The target was a DUF371 domain-containing protein from Euryarchaeota, possibly one domain of a longer chain. The site lay across several strands and the neighbouring chain ends, where hydrophobic side chains sat among lysines and glutamates.

The target's sequence: MFSFTVKGHPEITGEHRSTLEFTKEDHIFGNGDCILGICSDHNIADLTKLSGRLIFVMKIDGLEDSFEATVPKNHKITDEKELVIRTSTFISNRTYAVASTKASLDIDRAIIEALKKGKSMEILVYEKSKSMQ

The starting binder, a nanobody of 120 residues: DVQLVESGGGLVQAGGSLGLSCAASGTSLFVLEVGWYRQAPGKQREMVATSLSPERIEYADSAKGRFTISRDNAKNTVYLQMNSLKPEDTAVYYCNYKIWEDGRGLLNYWGQGTQVTVSS

Folding the sequences together gives this model.
Amino acid sequence: MFSFTVKGHPEITGEHRSTLEFTKEDHIFGNGDCILGICSDHNIADLTKLSGRLIFVMKIDGLEDSFEATVPKNHKITDEKELVIRTSTFISNRTYAVASTKASLDIDRAIIEALKKGKSMEILVYEKSKSMQ
Amino acid sequence: DVQLVESGGGLVQAGGSLGLSCAASGTSLFVLEVGWYRQAPGKQREMVATSLSPERIEYADSAKGRFTISRDNAKNTVYLQMNSLKPEDTAVYYCNYKIWEDGRGLLNYWGQGTQVTVSS
């Protein structure tokens, strides 16, 4: 399990139908529908040690939500600042995981409201056991 | 369904110790997080100890240095060792399991609670 923290921002809307994203940038310019956090302290080297199907647990202000997504076998994220998770299988240099069960639109609205107030959110990332099915 | 069986509560004198246990029953359990919470009469339920992973354990300030959470994954059982008990530790103690279930996501399971009473 690895974890990282992001900060909320008033421009976070949580309205994107196919993507969610965390950024190390300290601002949002034009993409508040997919970004769920700024000032991310995620470590790319740690996240690239994880493989297969992952479970993401988001915790903020006593609230939580979760989803799962797959790290593509033949792709490593190369972007240093953006961490993109997609419900589709589309891959770019910012893509960390695909086939996500949630995009930003699917995140609990109470969490989106807490993020709009600038509250910090912790993200826990677990490797799903291969034998759980 | 998942069923939780809590045990180990009771009456103890201040300065004493109690061990709580909570066994989860069910098939094919994928347990992510386990914890102990407590609720005194007229108060909100509060976190006492959580194990987010084997390497990441969090304690309430009131529990640090006195309480120890541990887990036996082979038995799907979580423990809370409570030492140096104080009257203010009197509460109903609840175990919590956060279990991942395919198609349903992360589900919270709560025990029925076990009473701990610390007499002065």

Numbering ran sequentially along each chain, without an antibody scheme. All structures and outcomes came from computation, and none was measured at the bench. Each variant was built on, and compared with, the best design so far, the template.

The first variant carried leucine in place of Phe30 and tyrosine in place of Leu32, both in CDR1, and ranked far lower. Phe30 had rested against the target's Ile55, Lys128 and Met132, and Leu32 against its Ile55 and Tyr126. The variant could not be placed reliably, so any lost surface at 30 or crowding at 32 remained conjecture.

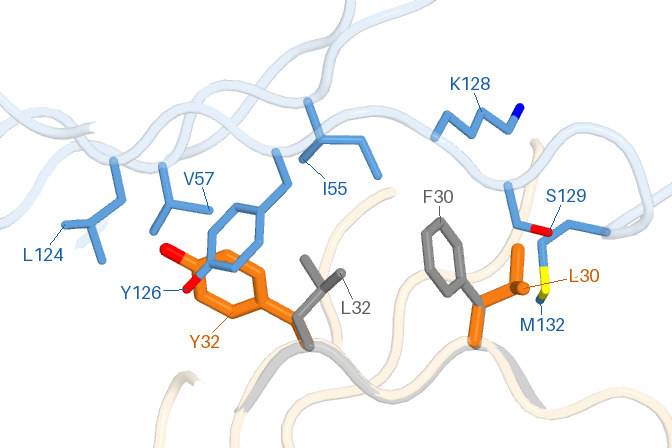
Leucine 30 and tyrosine 32 overlaid on the earlier pose near target Ile55 and Tyr126, with old side chains gray, new ones orange and target residues blue. In every panel, a dashed line is a polar contact in that particular model; the text goes by what most predictions agree on, which may be fewer bonds.

With tryptophan in place of Leu29 and phenylalanine in place of Leu106, the modelled interaction got much weaker. Leu29 had no stable partner, while Leu106, in CDR3, had leaned on the target's Val57. No dependable binding mode emerged to show whether either ring was too bulky.

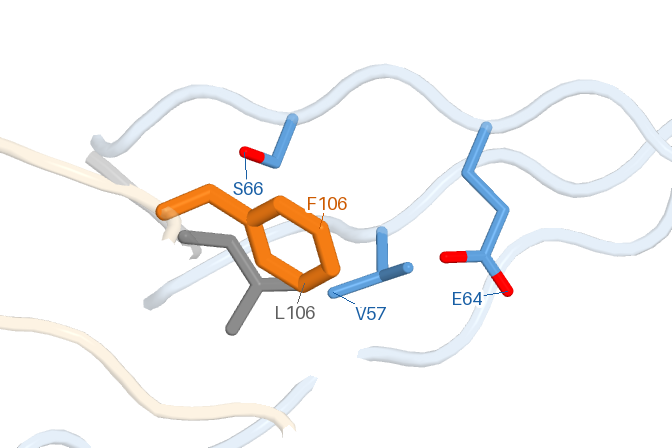
Phenylalanine in place of Leu106, near target Val57, Glu64 and Ser66.

Isoleucine in place of Val31, with threonine in place of Ile57 in CDR2, gave a better predicted binder. Neither old residue had held a steady contact. Ile31, one carbon larger, just grazed the target's Met132, and Thr57 engaged nothing, so the contacts explained little. Both replacements entered the template, where Phe30 now met the target's Ser131 instead of Met132.

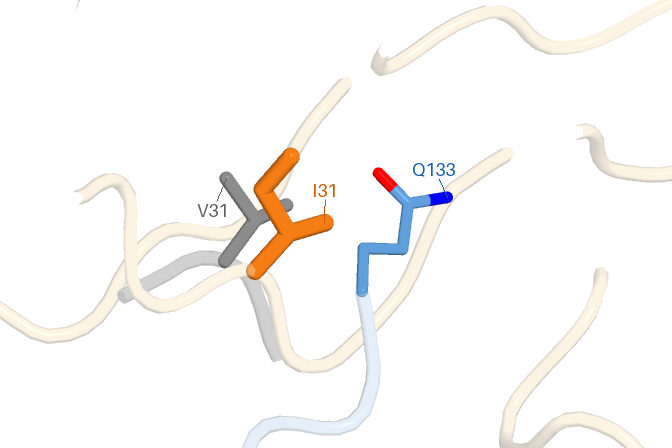
Isoleucine in place of Val31, near target Gln133.

Tyrosine in place of Leu29 and lysine in place of Asp102 came out far behind in the prediction, with no trustworthy pose. Leu29 had been free of lasting contacts, but Asp102, in CDR3, had formed a salt bridge with the target's Lys128, despite lying near its Glu68. Reversing the charge would have removed that pairing.

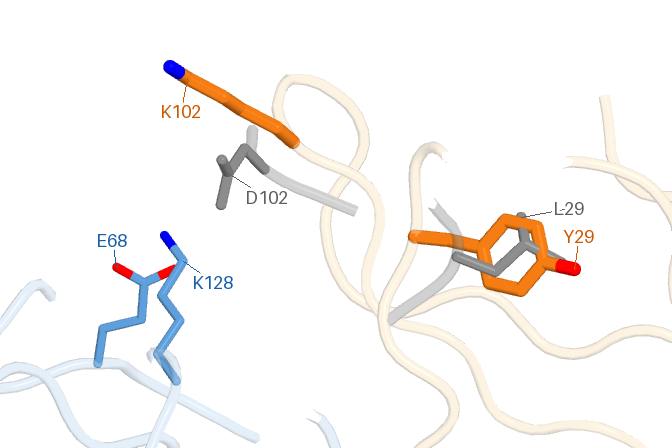
Tyrosine 29 and lysine 102 overlaid on the earlier pose, with target Glu68 and Lys128.

Next came isoleucine in place of Phe30 and leucine in place of Ile31, a much poorer predicted binder. Both positions stayed hydrophobic but changed shape where they had met the target's Ile55 and C-terminal tail. The placement became uncertain, suggesting that hydrophobicity alone was not enough here.

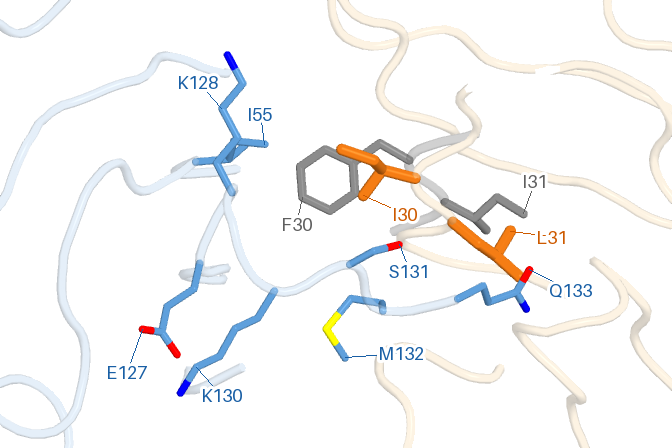
Isoleucine 30 and leucine 31 overlaid on the earlier pose, near target Ile55, Lys128 and Met132.

Arginine in place of Trp100 and glutamine in place of Asp102 ranked far lower. Trp100 had spread over the target's Ile55, Ser66, Phe67 and Glu68, hydrogen bonding to the last. Arginine could in principle pair with that glutamate, but it lacked the broad ring, and neutral glutamine could not keep the salt bridge to target Lys128. No convincing complex formed in the model.

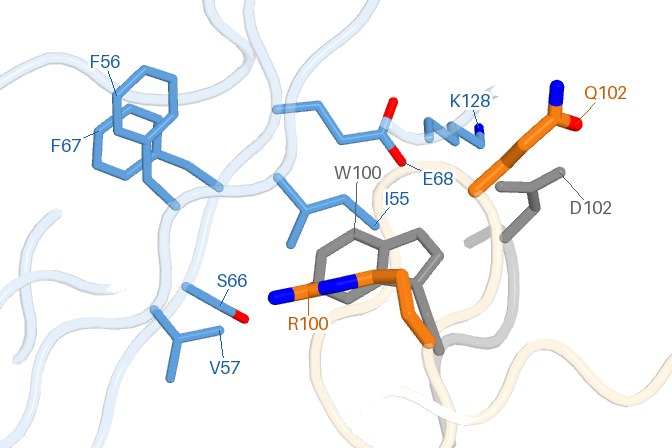
Arginine 100 and glutamine 102 overlaid on the earlier pose, near target Ile55, Glu68 and Lys128.

The modelled interaction got far weaker with arginine in place of Glu33 and asparagine in place of Tyr97. Glu33 had paired with the target's Lys59 and hydrogen bonded to its Tyr126, whereas Tyr97 had no regular partner. The pose was unresolved; arginine may have been repelled by the lysine, or losing Tyr97 may have unsettled the nanobody itself.

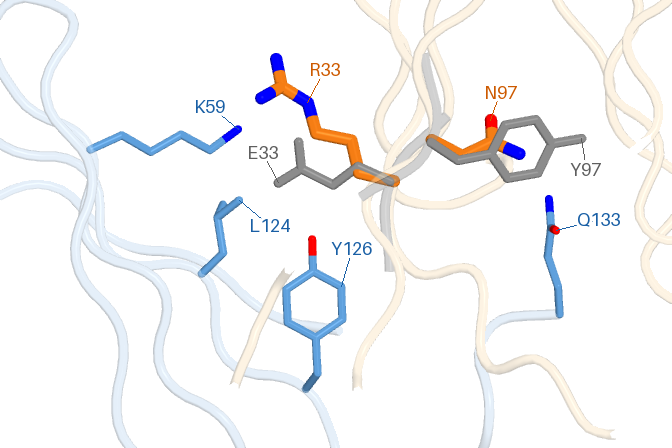
Arginine 33 and asparagine 97 overlaid on the earlier pose, with target Lys59 and Tyr126.

Threonine in place of Phe30, with leucine in place of Ile31, also fell far behind in the prediction. The ring that had covered target Ile55, Lys128 and Ser131 was gone, and no reliable pose showed anything compensating. Since Leu31 had appeared in two such variants, it was as much a suspect as threonine.

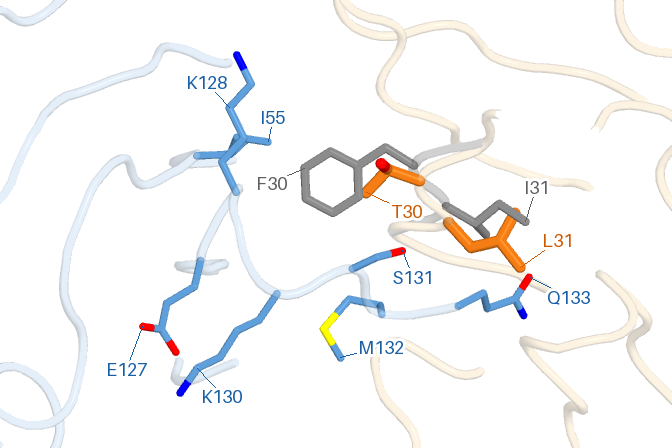
Threonine 30 and leucine 31 overlaid on the earlier pose, near target Ile55, Lys128 and Ser131.

A variant with phenylalanine in place of Leu29 and valine in place of Pro54, in CDR2, ranked much lower. Neither original residue had consistently touched the target, so the contacts did not explain why the pose became doubtful. All three aromatic replacements at 29 had now accompanied large losses, though never alone.

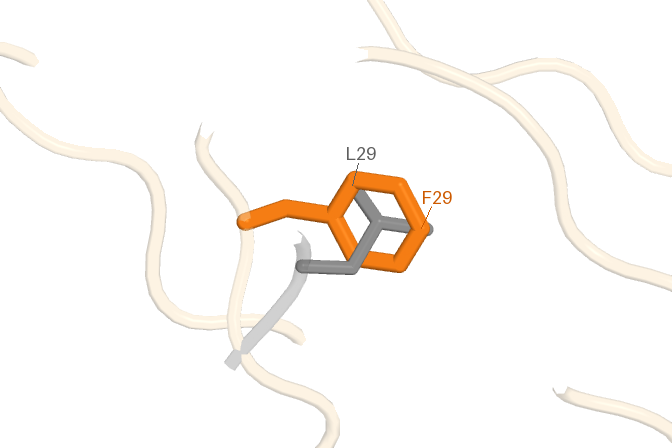
Phenylalanine in place of Leu29, overlaid on the earlier pose, with no target residue close enough to draw.

Tyrosine in place of Ser53 and proline in place of Asp102 made a far poorer predicted binder, one that could not be positioned with confidence. The small CDR2 serine had sat against the target's Met1, where a ring might not fit. Proline removed the charge that had paired with target Lys128 and would also have constrained CDR3.

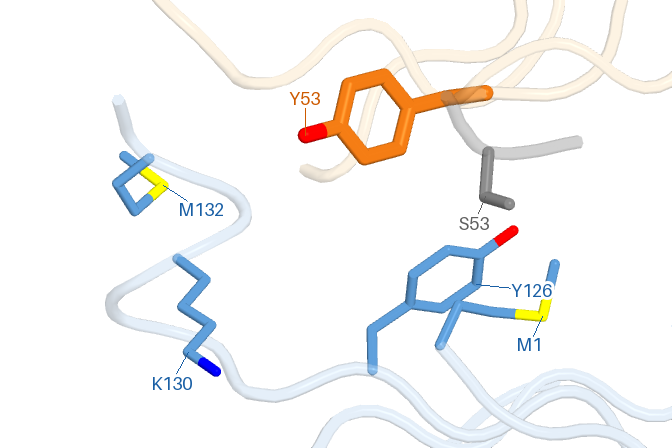
Tyrosine in place of Ser53, near target Met1 and Tyr126.

With tryptophan in place of Leu32 and lysine in place of Asp102, the design again ranked far lower and had no settled pose. Tryptophan may have overfilled the leucine's spot against target Ile55 and Tyr126, while lysine brought a like charge toward target Lys128.

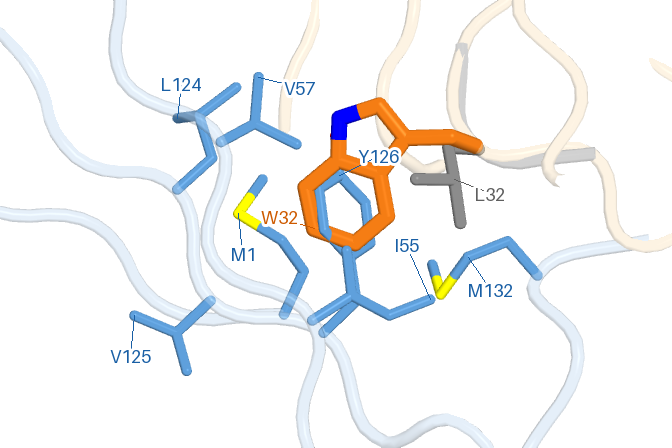
Tryptophan in place of Leu32, overlaid on the earlier pose, near target Ile55 and Tyr126.

Tryptophan in place of Phe30 and tyrosine in place of Ser53 left the modelled interaction much weaker. Trp30 gave up the target's Ile55 and lay along its tail, while Tyr53 moved from target Met1 to Tyr126, packing there and making a backbone hydrogen bond. The binder's Glu33 and Leu52 lost their hydrogen bonds to that tyrosine, and its Arg56 left Met1. The two rings seemed to have shifted the fit, and the new contacts did not make up for it.

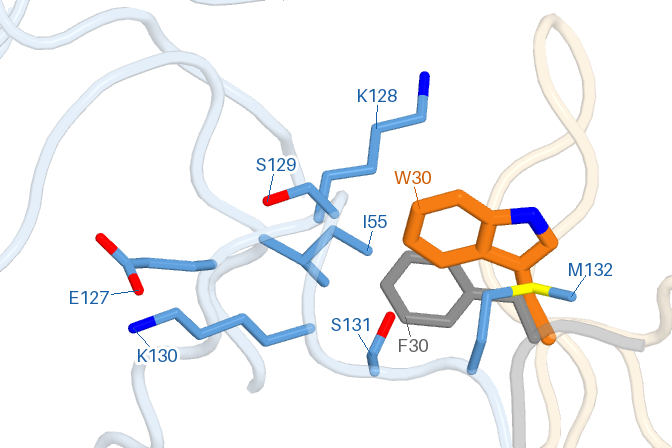
Tryptophan in place of Phe30, near target Ile55, Lys128, Ser129 and Met132.

Serine in place of Phe30 and arginine in place of Leu106 came out behind in the prediction. Ser30 kept none of the ring's contacts. Arg106 still lay on the target's Val57 and gained a salt bridge to its Glu64, but approached the like charge of its Lys59. The binder's Lys98 lost its own bridge to Glu64, so one ion pair had apparently just displaced another.

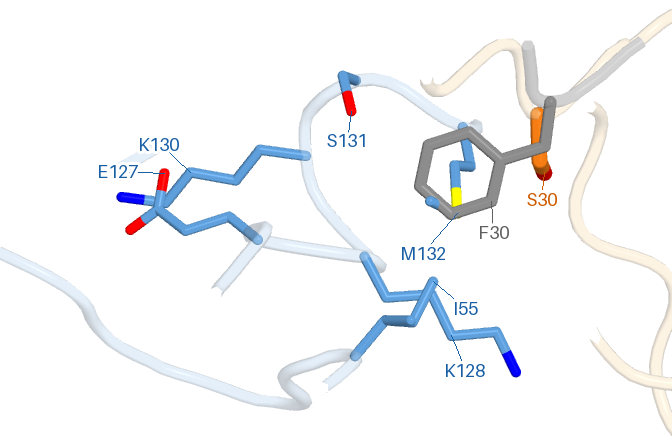
Serine in place of Phe30, near target Ile55, Lys128 and Ser131.

Valine in place of Ser28 and asparagine in place of Phe30 ranked higher. Position 28 had no steady contact before or after. Asn30 let go of the target's Ile55, settled against its Lys128 and Ser129, and hydrogen bonded to the Ser129 backbone, while the binder's Leu29 reached target Ser131. The binder's Glu33 lost its hydrogen bond to target Tyr126, and its Glu58 no longer sat near the like-charged target Glu122. An amide suited the tail's exposed backbone and plausibly helped, although valine's share was unknown. This variant became the template.

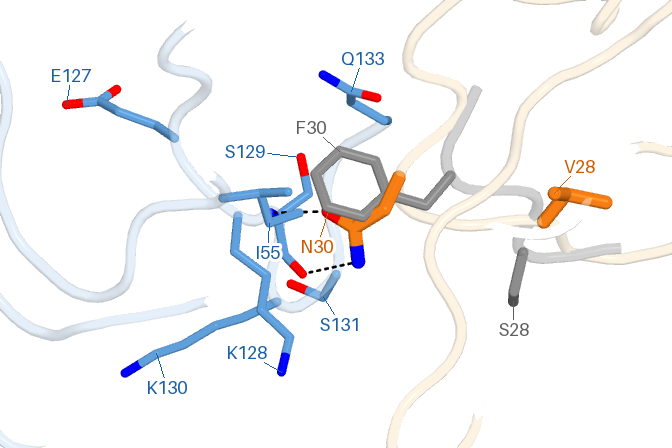
Asparagine 30 and valine 28, with target Lys128, Ser129 and Ser131.

Alanine in place of Val34 and glutamate in place of Pro54 left the ranking about level. Neither position engaged the target with either side chain, which fitted that result, and the template stayed.

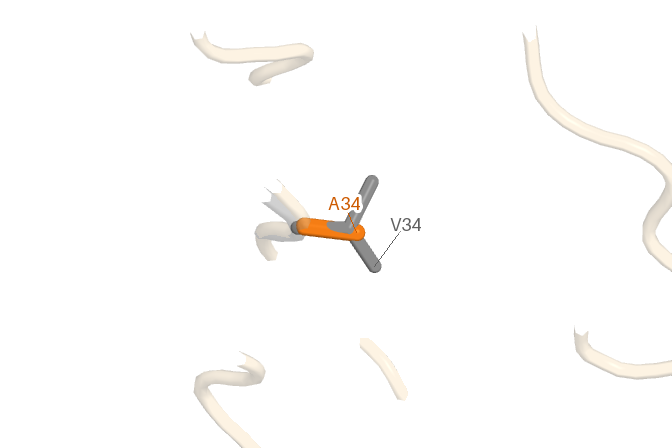
Alanine in place of Val34, with no target residue close enough to draw.

Tyrosine in place of Val28 and valine in place of Asn30 produced a much poorer predicted binder. Tyr28 reached the target's Gln133, but Val30 only brushed its Ile55, Lys128 and Ser131. The hydrogen bond to target Ser129, which a valine side chain could not make, disappeared along with the contact of binder Leu29. That supported a role for the amide without isolating it.

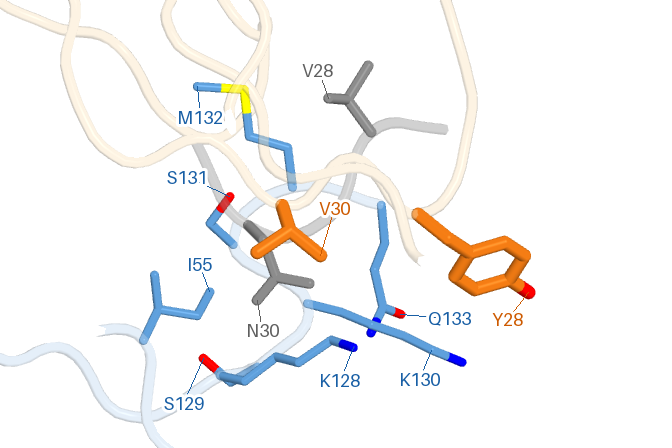
Tyrosine 28 and valine 30, near target Lys128, Ser129 and Gln133.

With glutamate in place of Pro54 and arginine in place of Glu101, in CDR3, the modelled interaction was essentially unchanged. Both positions stayed out of steady contact, and the binder's Leu29 slipped off target Ser131 at no evident cost. Neither replacement was kept.

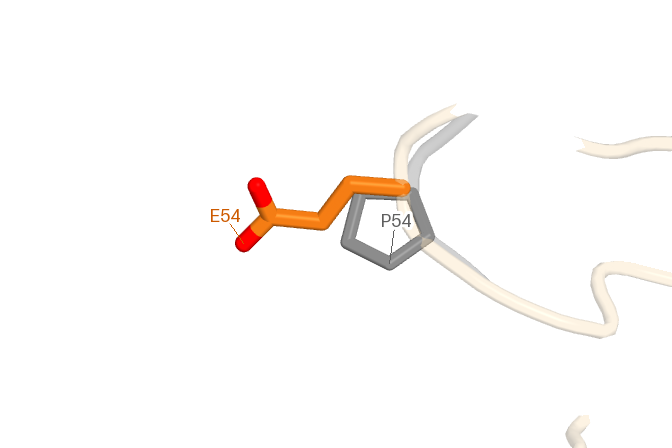
Glutamate in place of Pro54, with no target residue close enough to draw.

The best design overall carried Val28, Asn30, Ile31 and Thr57. It ranked far higher than the start, with moderate confidence in its predicted interface.

Its sequence: DVQLVESGGGLVQAGGSLGLSCAASGTVLNILEVGWYRQAPGKQREMVATSLSPERTEYADSAKGRFTISRDNAKNTVYLQMNSLKPEDTAVYYCNYKIWEDGRGLLNYWGQGTQVTVSS

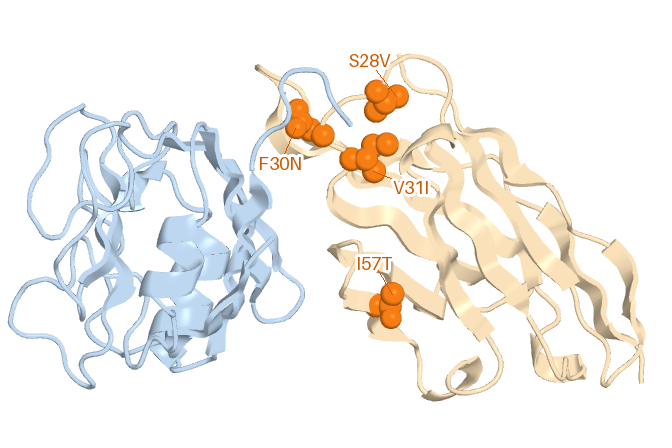
The final complex, target pale blue and binder pale orange, with side chains that differ from the start as orange spheres.

So what did this target want? With every replacement made in a pair, the lessons were inferences. The predictions favored a hydrophobic centre, with the binder's Trp100 and Leu32 on target Ile55 and its Leu106 on target Val57. Around that, they favored complementary charges: binder Glu33, Arg56, Lys98 and Asp102 facing target Lys59, Glu122, Glu64 and Lys128, respectively. In CDR2, the preferred arrangement kept a small residue at 53 and a backbone hydrogen bond from Leu52 to target Tyr126. Along the target's tail, it placed an amide at 30, beside Ile31.

The predictions went against variants with aromatic rings at binder positions 29, 32 or 53, leucine at 31, arginine at 33 or 100, or the acid removed from 102. They tolerated alanine at 34, glutamate at 54 and arginine at 101, none of which made steady contact with the target.